Mutating a minibinder against a DUF3848 domain-containing protein

A leucine on one of the target's helices lies at the heart of this site, with polar residues and tyrosines close by. The target is a DUF3848 domain-containing protein from Eubacteriales, possibly one domain of it, and the binder is a helical minibinder of 86 residues. Every structure and every effect on binding described here is predicted by computation, not measured.

Target: MDKLTQRLNEEMNSWIGDLVTNSDLSSEKLLKQYSYEYCIKEEIINYFSENIISDNFEEFLLDKEDTLSYLYVEYMKDDTANIHNEIEGFVSNLYYRLKAISKMP

Starting binder: QEEAKKILAAAGATPGTIEEVKANLMTLLRYLFYLYYYIKKDKKFPKRFKKGDLSKEERKEILKEKKEEKDEVSAAFKILREKLAQ

A model of the two together, with the target as the first chain:
Amino acid sequence: MDKLTQRLNEEMNSWIGDLVTNSDLSSEKLLKQYSYEYCIKEEIINYFSENIISDNFEEFLLDKEDTLSYLYVEYMKDDTANIHNEIEGFVSNLYYRLKAISKMP
Amino acid sequence: QEEAKKILAAAGATPGTIEEVKANLMTLLRYLFYLYYYIKKDKKFPKRFKKGDLSKEERKEILKEKKEEKDEVSAAFKILREKLAQ
């Protein structure tokens, strides 16, 4: 498991742990409210576990304080995204957008 | 239904250090999030069945089954959440 995939899994566990221990919501409401976000984040982790990205993109992502949350927020900005077939397109679009604005050396 | 019961059995049979028990509970809680979403998205319908092919009574029974499955996942989630708090 590479460094980025390990980081994303650790952030997922931290997020779920906070939800189940610190939320006042009933278990039913937690599942209703967060099951979609969970599945998007799971698919993001699966993508990075199965695919190699450039060293510059990986360094950029590892520099984020909460990388999984960053990726989820960017995914939700994409009006055409869906959970199954759009993660690959989303990641590619994000990479080229960041490259074009010179946020990655 | 059957998947939620398997998850509860796995949680009840897991010995280990406090940290090992909590890691196992987290894995099971994550899987219950997945199951809930899967039930919610109605992935149980075969692609060959169209909405127009089902009677109102058949649709009602399917929705009742989905609710029962979601309720079972929620109950399992609650039990695991309580175990994590210990």

That leucine is the target's L31, touched by the binder's F33 and Y36 from helix 2 and F77 from helix 3. At one side, binder R30 reaches target N9, N13 and E42. At the other, binder R81 hydrogen-bonds to the target backbone around V20. All mutations are in the binder, and each design is compared with the parent sequence, the best one up to that point.

If M26Y+L32I+F33I+Y36M is made, binding to the target is predicted to be far poorer. In the parent, binder M26 rests on target N13, I16 and G17, F33 lies among I16, L31, Y34, S35 and Y38, and Y36 covers L31 and K32, while binder L32 is marginal. The variant has no reliable pose. Losing two rings beside target L31 may matter, but no single mutation can be blamed.

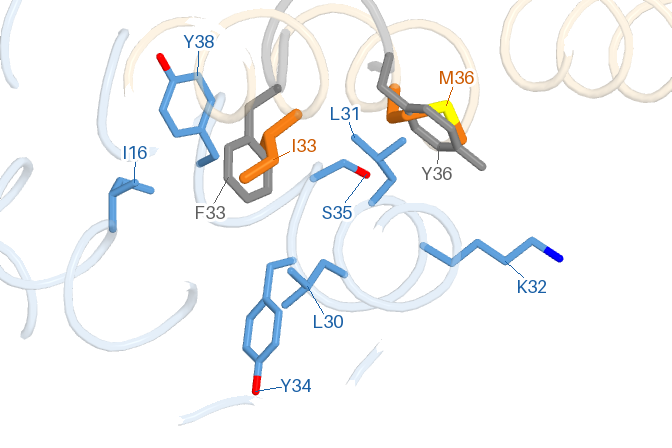
F33I and Y36M near target I16, L31, K32 and Y38, with old side chains gray, new ones orange and target residues blue. The close-ups each come from a single predicted structure, whose polar contacts are dashed; the discussion ignores those that don't recur across predictions.

Once R30K is made, the modelled interaction is about as strong as in the parent sequence. Lysine keeps the hydrogen bond to target N13 and a contact with Y38, but gives up N9, M12 and the salt bridge to E42. Arginine's wider network therefore seems dispensable. The parent is unchanged.

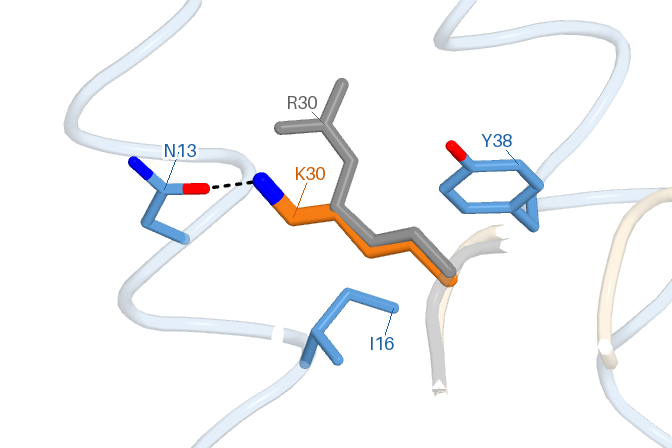
R30K with target N13, I16 and Y38, the old binder laid onto the new pose.

Provided L32F+F33N+V73L+S74N is present, the binder's predicted hold loosens greatly. No trustworthy complex emerges. Binder L32 and V73 only graze target L31 in the parent, and S74 touches E28. A small polar asparagine in the largely hydrophobic seat of F33 is a plausible cause, though it is not isolated.

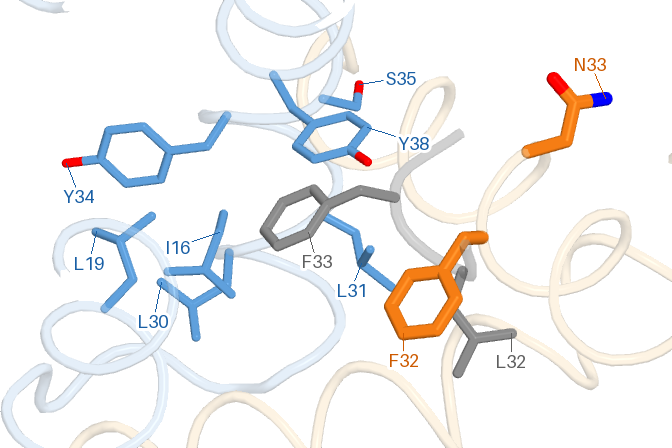
F33N and L32F, laid onto the earlier pose, near target I16, L31 and Y38.

For K78E, the computed result is an improvement on the parent sequence. The helix 3 lysine hardly reaches target S27, whereas glutamate forms a hydrogen bond with it. A carboxylate is a good acceptor for a serine hydroxyl, which probably explains the gain. K78E is carried forward.

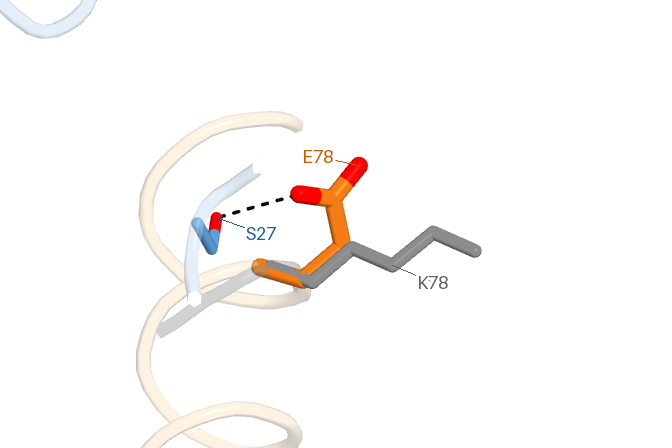
K78E beside target S27.

The binder bearing M26R+V73A+S74W+R81F is expected to engage the target far less tightly than the parent does. Its placement is uncertain. Phenylalanine cannot donate the hydrogen bonds that binder R81 makes to the backbone of target V20, S23 and L25. The design also brings a charge to the spot beside target I16 and a bulky ring to the one beside E28, so the causes may be several.

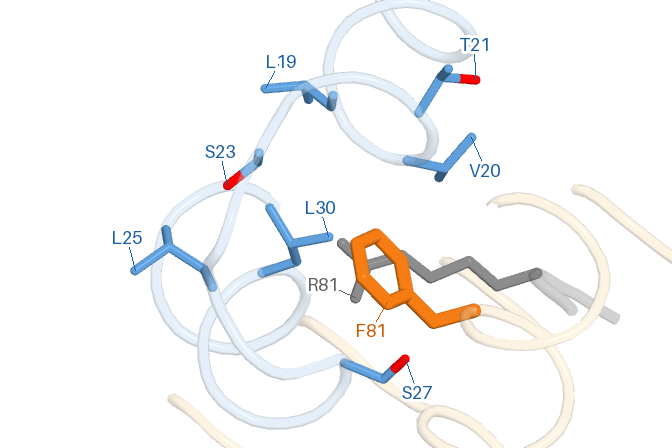
R81F, laid onto the earlier pose, near target V20, S23, L25 and S27.

What F33L+Y34D+E78D+R81V does to predicted binding is reduce it sharply. Again there is no dependable pose. Valine removes the backbone bonds of binder R81, and aspartate may be too short to reach target S27. The binder also loses its central F33 ring and gains an acid at position 34, on the edge near target Y38 and C39. These effects cannot be separated here.

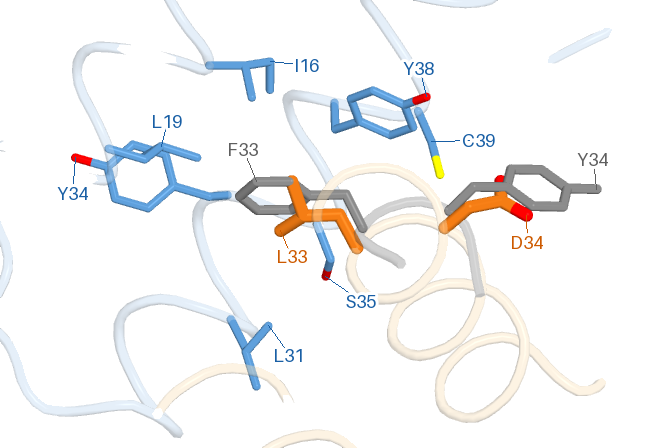
F33L and Y34D near target I16, L31, Y38 and C39.

If F77L is made, binding is likely to be comparable in the model. Leucine still touches target S27 and L31 but lets go of V20, which binder F33 now contacts. A smaller hydrophobic residue seems sufficient at this helix 3 position. The parent keeps F77.

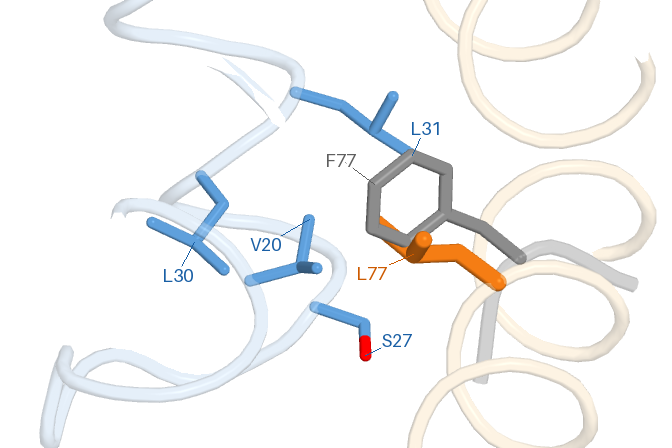
F77L among target V20, S27, L30 and L31.

Once S74V is made, the predicted interaction is strengthened. Serine touches only target E28, while valine also meets S27 and L31. Its branched nonpolar side chain probably fills space at the rim of the hydrophobic patch. S74V joins K78E in the parent sequence.

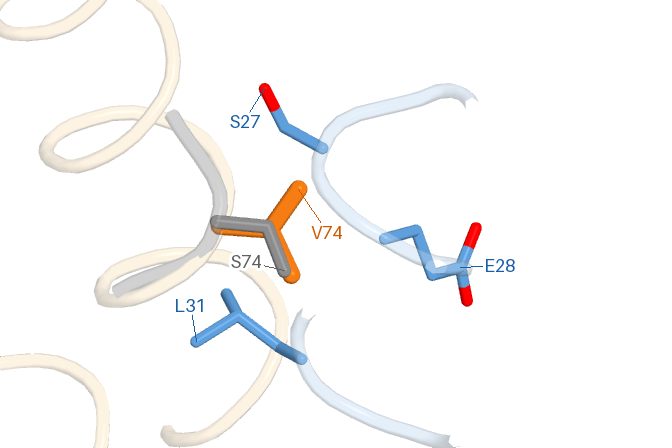
S74V against target S27, E28 and L31.

Provided V73Y+V74I+F77I+R81Q is present, the computed hold loosens considerably. Much of helix 3 disengages. Binder Y73 and I74 make no lasting contact, and I77 trades target V20, S27 and L31 for a faint touch on L25. Q81 keeps only the backbone bond to V20. Helix 2 gains contacts with target G17 and V20, which apparently do not compensate.

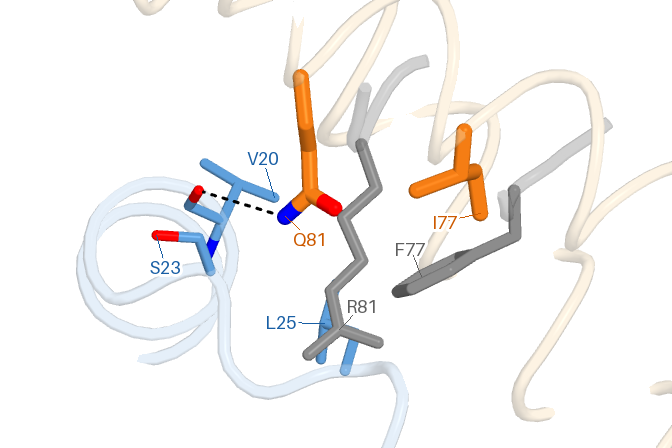
R81Q and F77I with target V20, S23 and L25, the old binder laid onto the new pose.

For F33L alone, the prediction is no real change from the parent sequence. Leucine retains target I16, L31, S35 and Y38, losing only the target's Y34. The position does not appear to need a ring, which suggests that the earlier loss with F33L+Y34D+E78D+R81V involved the other mutations. The parent stays as it is.

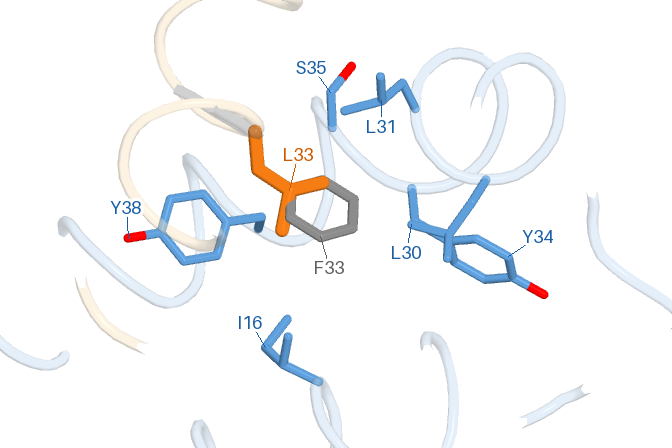
F33L among target I16, L31, Y34, S35 and Y38.

The binder bearing Y34R is predicted to engage the target about as tightly as the parent does. The binder's tyrosine only brushes target Y38 and C39, whereas arginine rests on C39 and forms a salt bridge with E42. Binder R30 loses its own bridge to E42, so one ion pair may simply replace another. The mutation is not adopted at this step.

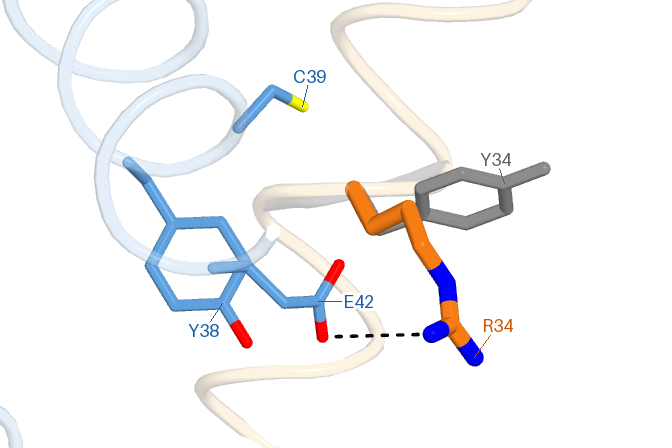
Y34R near target Y38, C39 and E42.

What R30W does to modelled binding is reduce it greatly. Tryptophan lies against target M12, N13, I16 and Y38 and makes a backbone hydrogen bond with Y38, but the bonds to N9 and N13 and the bridge to E42 are gone. Lysine gives up N9 and E42 without evident cost, so the likelier causes are the lost N13 bond, the missing charge or the ring's bulk.

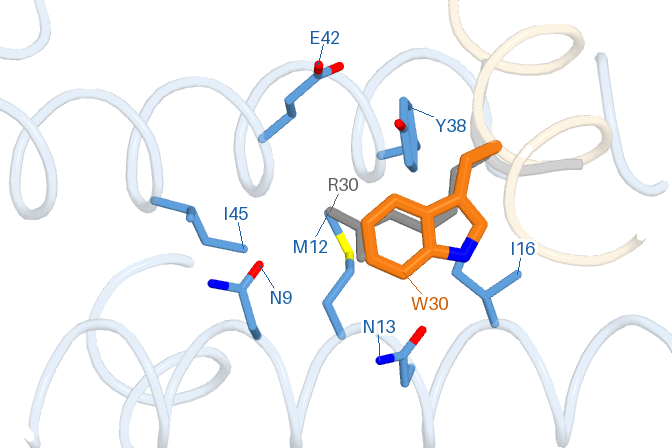
R30W among target N9, M12, N13, I16, Y38 and E42.

If F33Y+F77L+E78D+L84E is made, predicted binding is much poorer. The complex cannot be modelled with confidence. F77L is tolerated alone in an earlier parent, so suspicion falls on a hydroxyl added near target L31, a shorter acid facing S27, or a new charge where binder L84 skims V20 and T21.

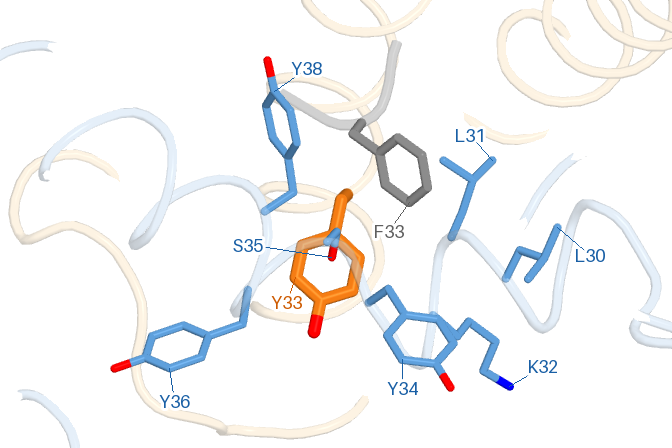
F33Y, laid onto the earlier pose, near target L31, Y34, S35 and Y38.

Once Y36L is made, the predicted interaction is severely undermined. The binder's tyrosine spans target L31, K32 and S35, and with leucine no credible pose remains. This single mutation accounts for the loss. The broad ring may cover the leucine and the lysine's aliphatic stem in a way a shorter side chain cannot. Loss of this ring may also contribute to the earlier result with Y36M.

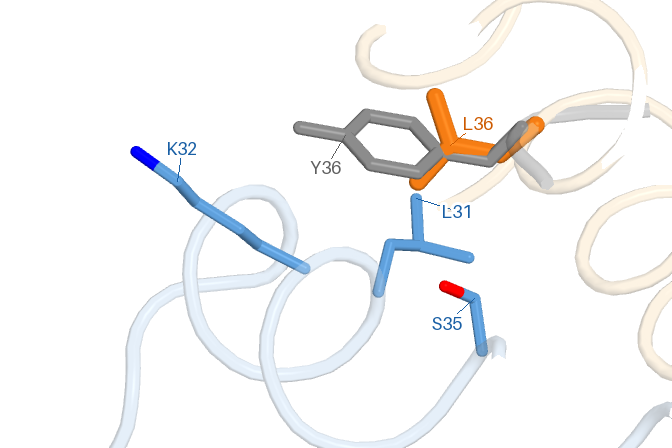
Y36L beside target L31, K32 and S35.

Provided K6R+K22R+F33L+Y34R is present, the binder's hold is expected to tighten. Binder L33 sits against target L31, S35 and Y38, and R34 touches C39 and pairs with E42. Elsewhere, binder M26 gains target V20 but loses N13, F77 gains L30, and R81 bonds to the backbone of N22, while R30 loses N9 and M12. Positions 6 and 22 of the binder have no stable target contact before or after. F33L and Y34R are each neutral alone, and the contacts do not clearly explain the gain. All four are carried forward.

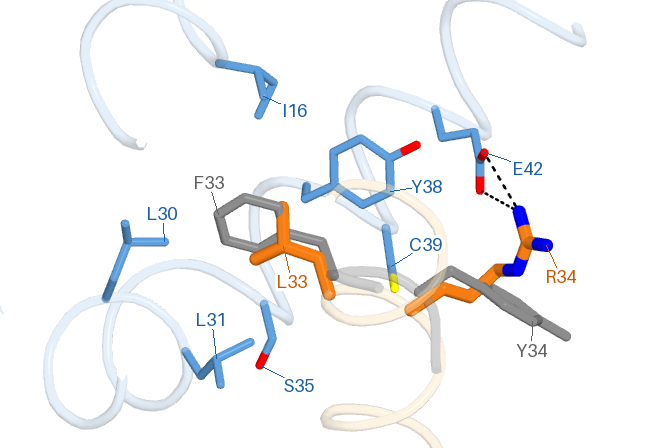
F33L and Y34R with target L31, S35, Y38, C39 and E42.

For R30M+Y36G+Y37N+E78M, the computed result is a large regression from the parent sequence. No convincing pose is found. The design removes the side chains that bond to target N13 and S27, the ring over L31 and K32, and the binder's Y37 ring, which lies along target S35, Y36 and C39. Given Y36L, the glycine might be enough by itself.

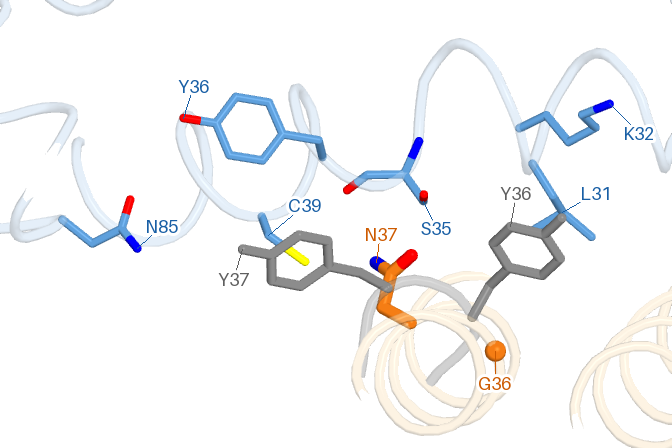
Y37N and Y36G, laid onto the earlier pose, near target L31, K32, S35, Y36 and C39.

The binder bearing T14A+R30K+K43E+F77L engages the target about as tightly as the parent in the prediction. Binder positions 14 and 43 are in loops with no persistent target contact. K30 keeps the bond to target N13 and adds I16, while L77 keeps S27, L30 and L31 but loses V20. This agrees with both single mutations, and none of the four is kept.

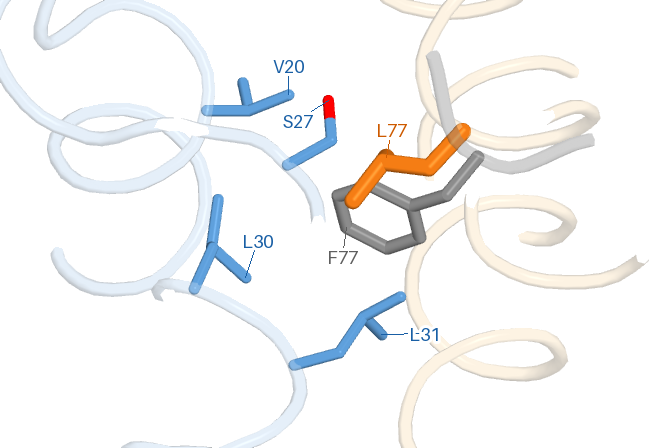
F77L near target V20, S27, L30 and L31.

What I18K does to predicted binding is essentially nothing. Neither side chain at this helix 2 position makes sustained contact with the target, which probably explains the indifference. The parent is retained.

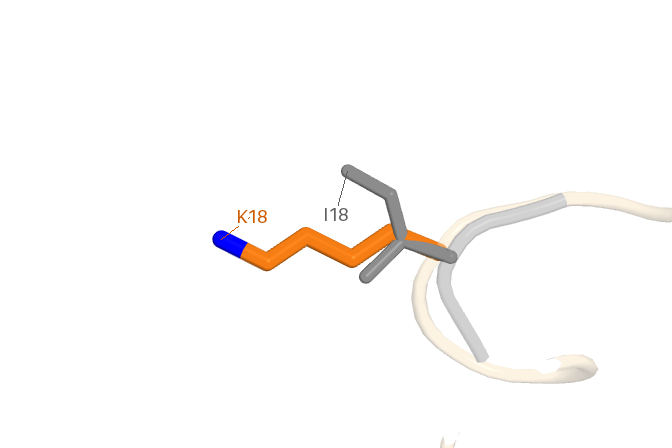
I18K, with no target residue close enough to be drawn.

The best design overall carries K6R+K22R+F33L+Y34R+S74V+K78E. It has a confidently modelled interface and is predicted to bind far better than the starting binder.

Final binder: QEEAKRILAAAGATPGTIEEVRANLMTLLRYLLRLYYYIKKDKKFPKRFKKGDLSKEERKEILKEKKEEKDEVVAAFEILREKLAQ

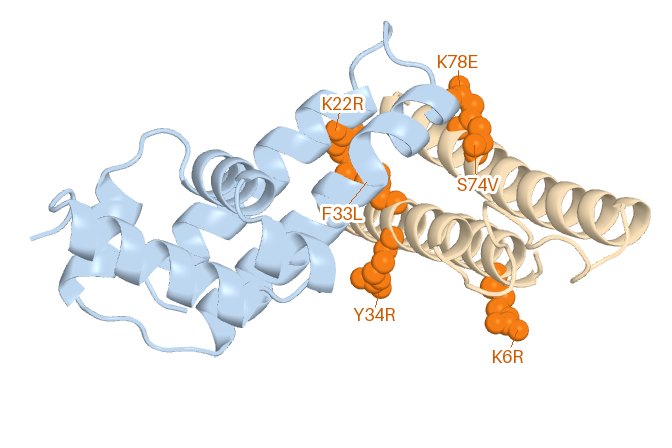
The whole final complex, target pale blue and binder pale orange, with side chains that differ from the start as orange spheres.

The predictions favor a binder that surrounds target L31 with nonpolar surface: tyrosine at binder position 36, phenylalanine or leucine at 33 and 77, and valine rather than serine at 74. Around this core they favor glutamate at 78 for target S27, and arginine or lysine at 30 for target N13. Arginine at 34 can pair with target E42, though it brings no predicted gain alone. Binder M26, Y37 and R81, the last bonding to the backbone around target V20, seem worth keeping, but they are only ever changed alongside other residues. The clearest things to avoid are leucine at 36 and tryptophan at 30. Polar side chains at 33 and aspartate at 78 are also suspect, on the weaker evidence of combined mutations.